User: The target is a TusA family sulfurtransferase from Desulfobulbales: MAGNEDIILDFRNTFSSISLLKMTEVFSRMRPSQVMEIRGSDPDIRKDLLKVLPAASYEVLRDGESYTGPDFFRVRIRKCQD

The starting binder is a nanobody: QVKLQESGGGLVQPGESLTLSCAVSVRIAEFFFFGWYRQAPGKQREMVASIIGGDRQYYLDSVKGRFTVSRDNTKNTVKLQMNSLKPEDTAIYYCNAYRYRRTDLEQYWGQGTQVTVSS

Co-folded model of the target and the binder:
């Protein structure tokens, strides 16, 4: 029986506005309860990532921060029912 | 209906400057992304500059330091200042914007304005 698969977007090597747009396009197609993991290499980008998603449409999962290292971060979000 | 309308294109000599403007029929604050794209004959469309998340700017490497993207909330326009223009900058320039309507992602394009840099 297939389980839910997390969607992984890895921007550690090539982060740009096109990367953020790609994230918004993927998010718009996600079903409620699906999880997306975003990987980046610049902590300042982490806050820009979440600015571009619709307010109150996702929740940040705490598990993603346990994988953050000194030169990279992970953000895991789950799409909410709207 | 949202409409984007570019202006400010034209024919210039190398080294000269142009300012492109993109007029938006609704408040520009409704959008989380504005981008300037260009397309030269026989080439794929490429993003040259963008504003995302309110104030974060991105530039194509070949225009960095020469082009500046900005928002003018008073005039409700997005601008592209193009300095030190080169023949390689010759293209049709398009304004692009994204917003959410509820959770739906909406994308809008202008019809383009021609920029020609000749010697």
């Amino acid at each position: 029986m297939a389980g839910n698969e997390d969607i992984i977007l890895d921007f550690r090597n090539t982060f740009s506005s096109i990367s953020l747009l790609k994230m918004t396009e993927v998010f718009s197609r996600m079903r409620p309860s699906q999880v997306m993991e975003i990987r980046g290499s610049d902590p300042d980008i982490r806050k820009d990532l979440l600015k571009v998603l619709p307010a109150a449409s996702y929740e940040v999962l705490r598990d993603g921060e346990s994988y953050t290292g000194p030169d990279f971060f992970r953000v895991r979000i789950r799409k909410c029912q709207d | 209906q949202v409409k984007l309308q570019e202006s400010g294109g034209g024919l210039v000599q190398p080294g000269e400057s142009l300012t492109l403007s993109c007029a938006v029929s609704v408040r520009i604050a409704e959008f989380f992304f504005f981008g300037w794209y260009r397309q030269a004959p026989g080439k794929q469309r490429e993003m040259v500059a963008s504003i995302i998340g309110g104030d974060r700017q991105y530039y194509l490497d070949s225009v960095k330091g020469r082009f500046t993207v900005s928002r003018d909330n008073t005039k409700n326009t997005v601008k592209l200042q193009m300095n030190s223009l080169k023949p390689e900058d010759t293209a049709i320039y398009y304004c692009n914007a994204y917003r959410y309507r509820r959770t739906d992602l909406e994308q809008y394009w202008g019809q383009g304005t021609q920029v020609t840099v000749s010697s």

Where do they meet?

Expert: Mostly along target helices, where I18, L20, L21 and V52 form a hydrophobic patch, with acidic E25 and D48 nearby. All three binder CDR loops take part, and numbering is sequential along each chain. Every structure and outcome here is computed, not measured.

User: What does L105Y do in the binder's CDR3?

Expert: It is expected to hurt badly. L105 rests against target E25, whereas the tyrosine variant cannot be placed reliably. The ring may be too bulky here.

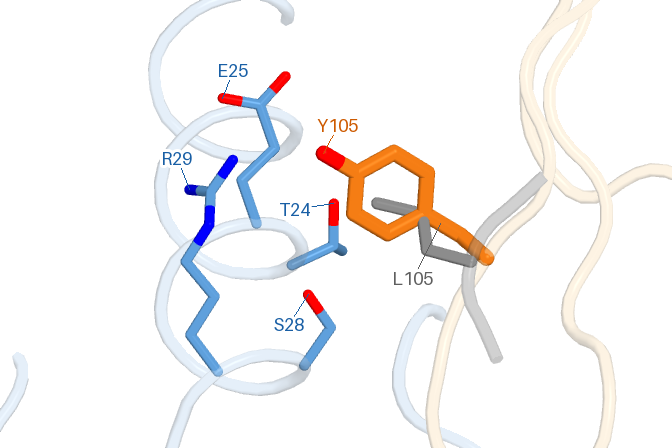
L105Y overlaid on the earlier pose, old side chain gray and new orange, with target T24, E25, S28 and R29 in blue. Each close-up shows one of several predicted models, with close polar atoms joined by dashes; a bond that most other predictions lack is treated as absent in the text.

User: What about S50Y, R56Y and Y58L together in CDR2?

Expert: This is a far poorer predicted binder. Originally, S50 hydrogen-bonds to target S17, R56 forms a salt bridge with target D48, and Y58 lies against target S16 and S17. No dependable pose remains. Losing the polar pairings may contribute, but no mutation can be singled out.

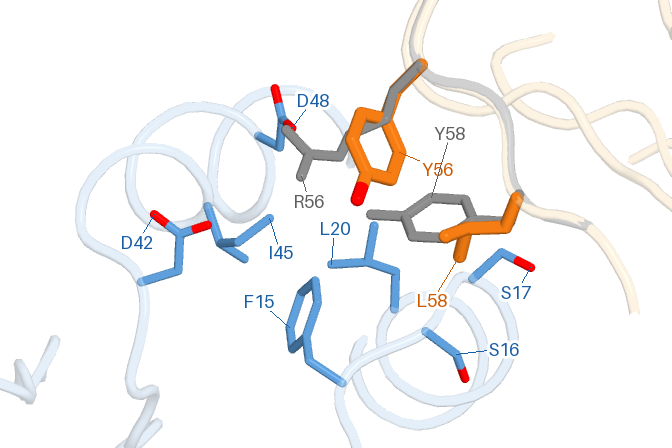
R56Y and Y58L overlaid on the earlier pose near target S16, S17 and D48.

User: And L105Q?

Expert: The modelled interface deteriorates sharply. Leucine's contact with target E25 gives way to an uncertain placement. Glutamine is similar in size but polar, so bulk alone probably does not explain this position.

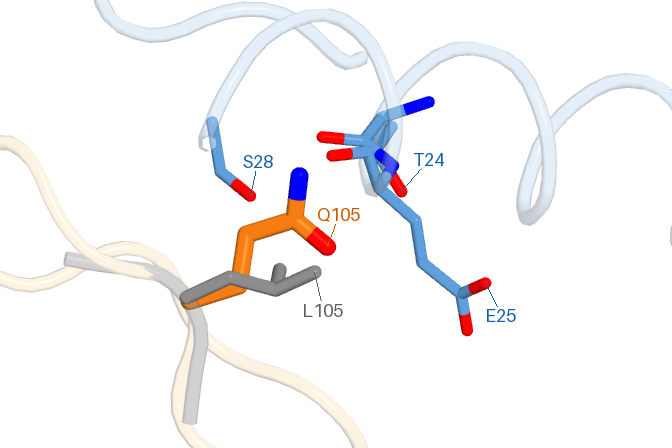
L105Q overlaid on the earlier pose beside target T24, E25 and S28.

User: How do F33S, R56W and Y100K fare, one in each CDR?

Expert: They are expected to hurt greatly, so the starting sequence remains the working design. They remove the rings touching target L21, L53 and P54, along with the charge paired with D48. Without a trustworthy pose, their effects cannot be separated.

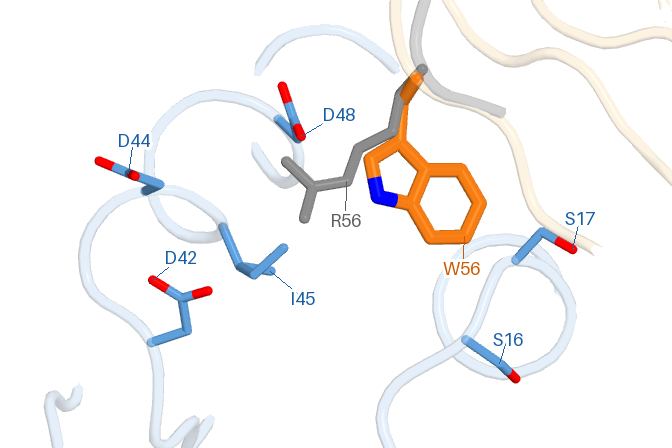
R56W overlaid on the earlier pose near target D44, I45 and D48.

User: What about I52L and Y58F in CDR2, with Y100W?

Expert: The modelled interface improves greatly, and all three enter the working design. W100 keeps tyrosine's contacts with target L53 and P54, adds T24, F27 and S28, and hydrogen-bonds to the V52 backbone. Binder L52 still meets target L20 and V52, while F58 only grazes S17. Tryptophan's broad ring and NH donor plausibly explain the gain, though no variant isolates that mutation.

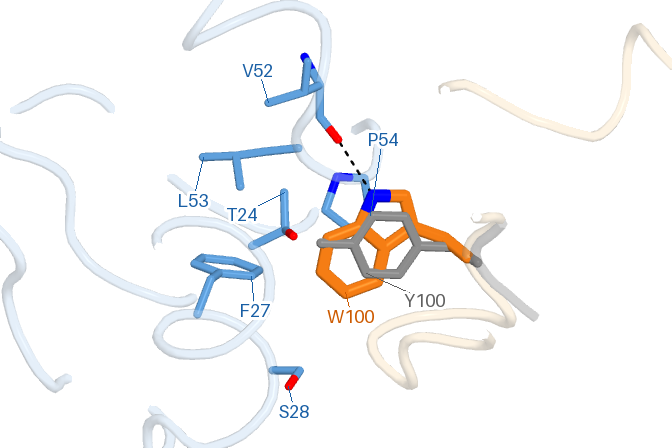
Y100W among target T24, F27, S28, V52, L53 and P54.

User: From there, what do F33L, W100H and T103L do?

Expert: They make a much poorer predicted binder. H100 retains the backbone hydrogen bond but loses target F27, S28 and L53. In CDR3, residue 103 trades target K79 for P54, while L33 keeps phenylalanine's partners. The smaller ring at 100 is a likely cause, but T103L may contribute.

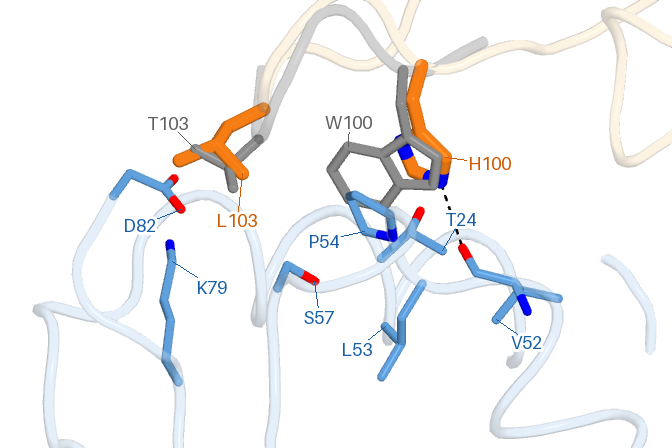
W100H and T103L with target T24, V52, L53, P54 and K79.

User: And F32S and F33L in CDR1, with R56N?

Expert: The modelled interface deteriorates severely. In the working design, F32 touches target T24 and V52, F33 touches S17 and L21, and R56 meets I45 and D48. The variant has no reliable placement, perhaps because it sheds hydrophobic surface and a salt bridge together.

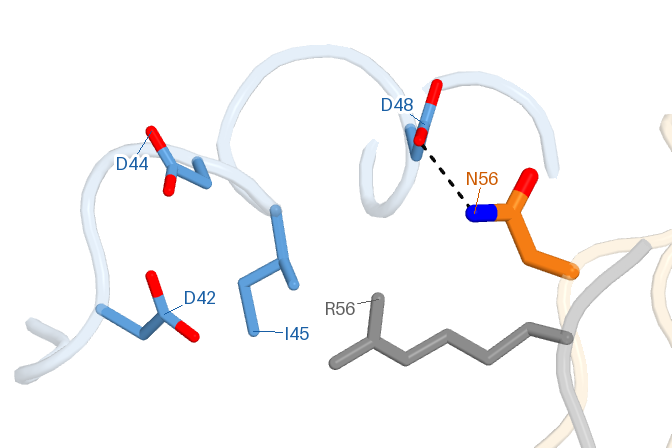
R56N near target D42, D44, I45 and D48.

User: What does F33L do alone?

Expert: It is expected to make little difference, and is not kept. Leucine covers target S17 and L21 as phenylalanine does, suggesting that this position needs no aromatic ring and that the other mutations drive the losses in both F33L combinations.

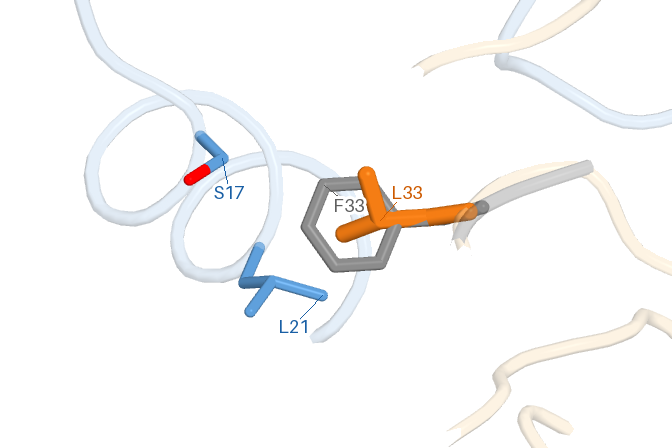
F33L beside target S17 and L21.

User: How about R102G in CDR3?

Expert: The modelled interface is essentially unchanged, and R102 stays. Arginine only brushes target P54 and D82, and glycine still brushes P54, so there seems little to lose.

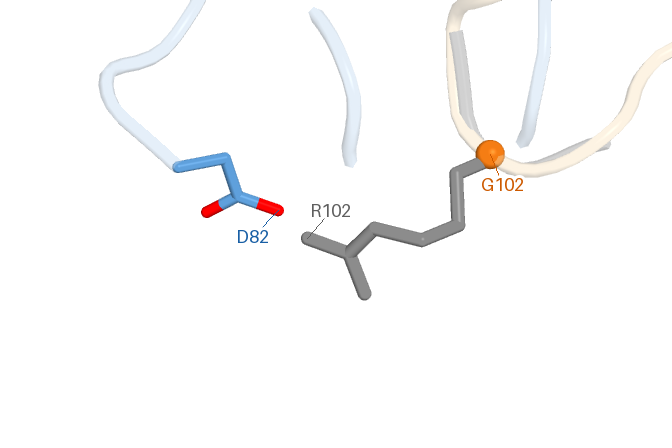
R102G with target D82.

User: And F32S by itself?

Expert: It is expected to hurt substantially. Serine still reaches target V52 but loses T24. A small polar group probably cannot fill the space that the phenyl ring occupies between them.

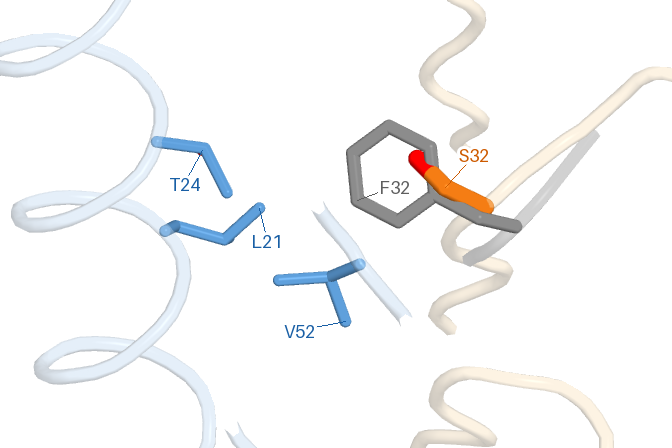
F32S with target L21, T24 and V52.

User: What happens with G54T in CDR2?

Expert: This is a better predicted binder, and becomes the working design. Glycine makes no consistent contact, whereas threonine hydrogen-bonds to target D48 and leans against K51. Its hydroxyl suits the carboxylate, apparently outweighing the contact that binder L52 loses with target V52.

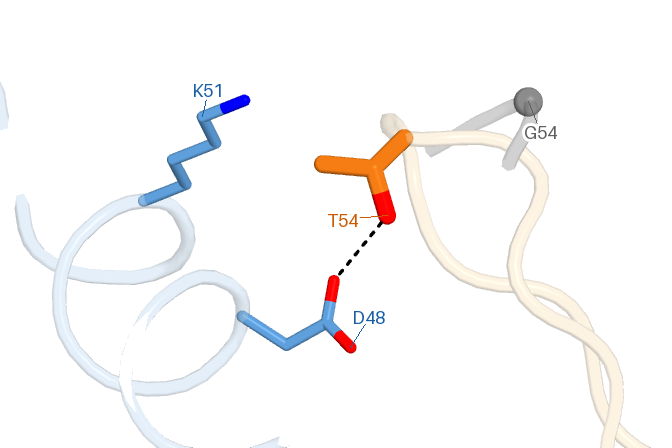
G54T near target D48 and K51, with the earlier binder overlaid on the new pose.

User: What about Y98H in CDR3?

Expert: Predicted binding is about the same, so Y98 remains. Either ring lies against target L21, which suggests that tyrosine's hydroxyl is dispensable.

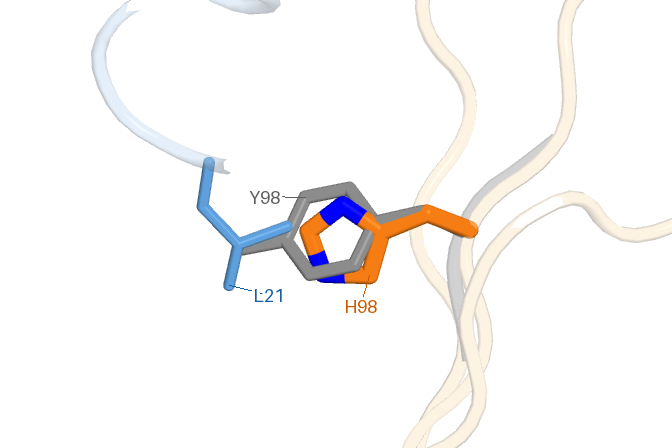
Y98H beside target L21.

User: And R56Y on its own?

Expert: The modelled interface deteriorates. Tyrosine settles against target L20, giving up I45 and the D48 salt bridge, and binder T54 also loses its hold on target D48 and K51. An aromatic ring seems a poor match for this acidic edge.

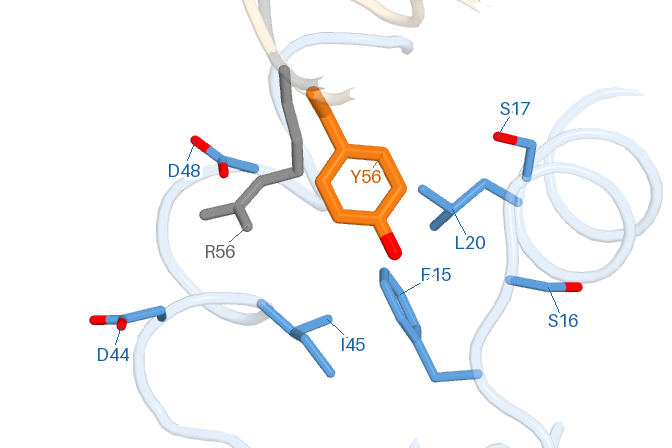
R56Y with target L20, D44, I45 and D48.

User: How do F33M, L52H and Y98S fare together?

Expert: They are expected to hurt. M33 keeps target L21 and exchanges S17 for L20, H52 keeps L20 but loses D48, and S98 hardly reaches L21. Binder T54 again loses its contacts. New backbone hydrogen bonds between CDR3 and target S28 apparently do not compensate, and the responsible mutation is unclear.

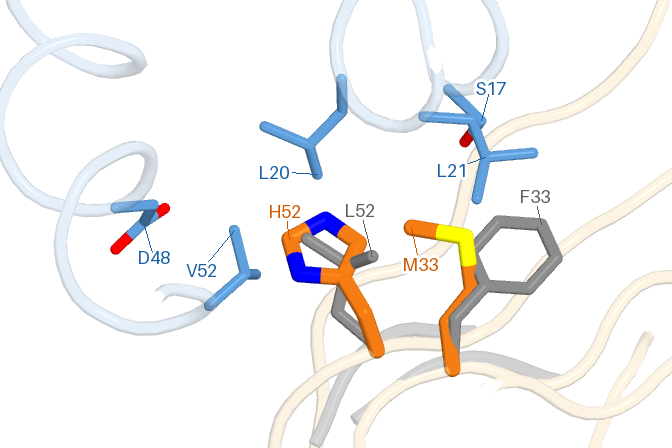
L52H and F33M among target S17, L20, L21, D48 and V52.

User: What does L105P do?

Expert: The modelled interface holds about level, and L105 is retained. Proline touches target S28 instead of T24 and E25. Binder W100 loses target F27 and S28, while binder T103 picks up F27. Compact nonpolar residues may suit position 105, although the tyrosine and glutamine variants come from a different working design.

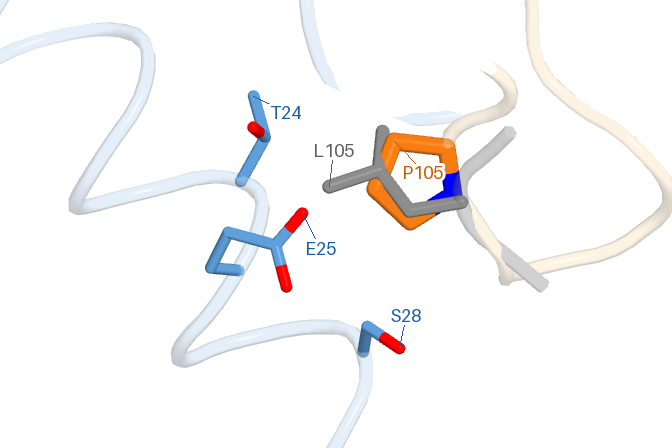
L105P beside target T24, E25 and S28.

User: And R56T?

Expert: It is a comparable predicted binder, and R56 stays. Threonine loses target I45 but replaces the salt bridge to D48 with a hydrogen bond. A polar link to D48 may therefore matter more than positive charge.

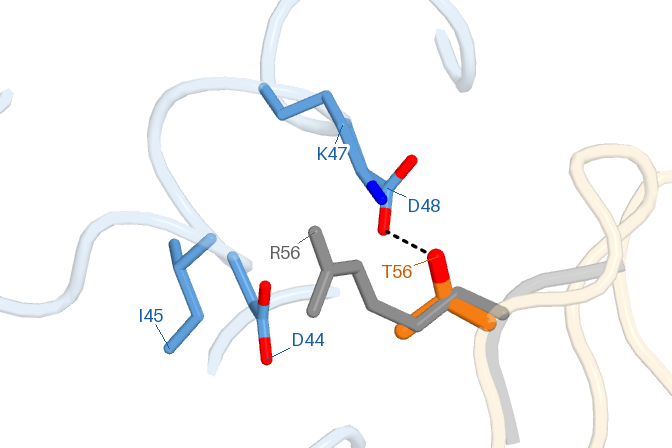
R56T near target D44, I45, K47 and D48.

User: Which design comes out best overall?

Expert: The one carrying I52L, G54T, Y58F and Y100W, a far better predicted binder than the start, with a confidently modelled interface: QVKLQESGGGLVQPGESLTLSCAVSVRIAEFFFFGWYRQAPGKQREMVASILGTDRQFYLDSVKGRFTVSRDNTKNTVKLQMNSLKPEDTAIYYCNAYRWRRTDLEQYWGQGTQVTVSS

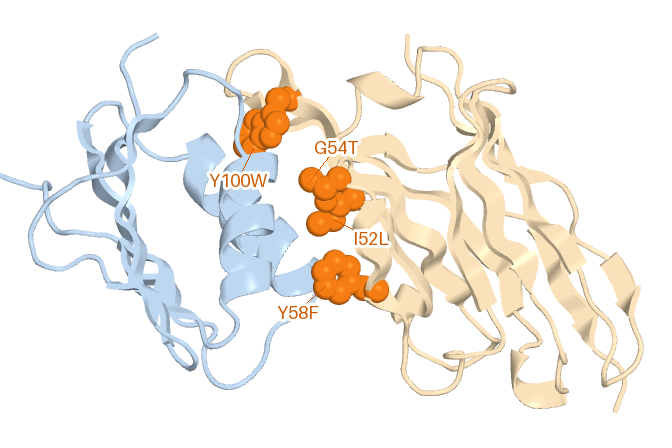
The final complex, target pale blue and binder pale orange, with side chains changed from the start as orange spheres.

User: What does this target want from a binder?

Expert: The predictions favor large aromatics at binder positions 32 and 100: phenylalanine against target T24 and V52, and probably tryptophan reaching from T24 to P54. They also favor polar partners for target D48, namely threonine at binder 54 and arginine or threonine at 56.

Around target L20 and L21, binder F33, L52, F58 and Y98 supply hydrophobic cover, with leucine tolerated at 33 and histidine at 98. Binder framework M47 meets target I18 and binder S50 hydrogen-bonds to target S17, though neither is varied alone. Binder position 105 appears to prefer a compact nonpolar residue, while 102 can lose its side chain.

The predictions argue against serine at binder position 32, tyrosine at 56, tyrosine or glutamine at 105, and combinations that shrink the ring at 100 or strip several hydrophobic contacts at once.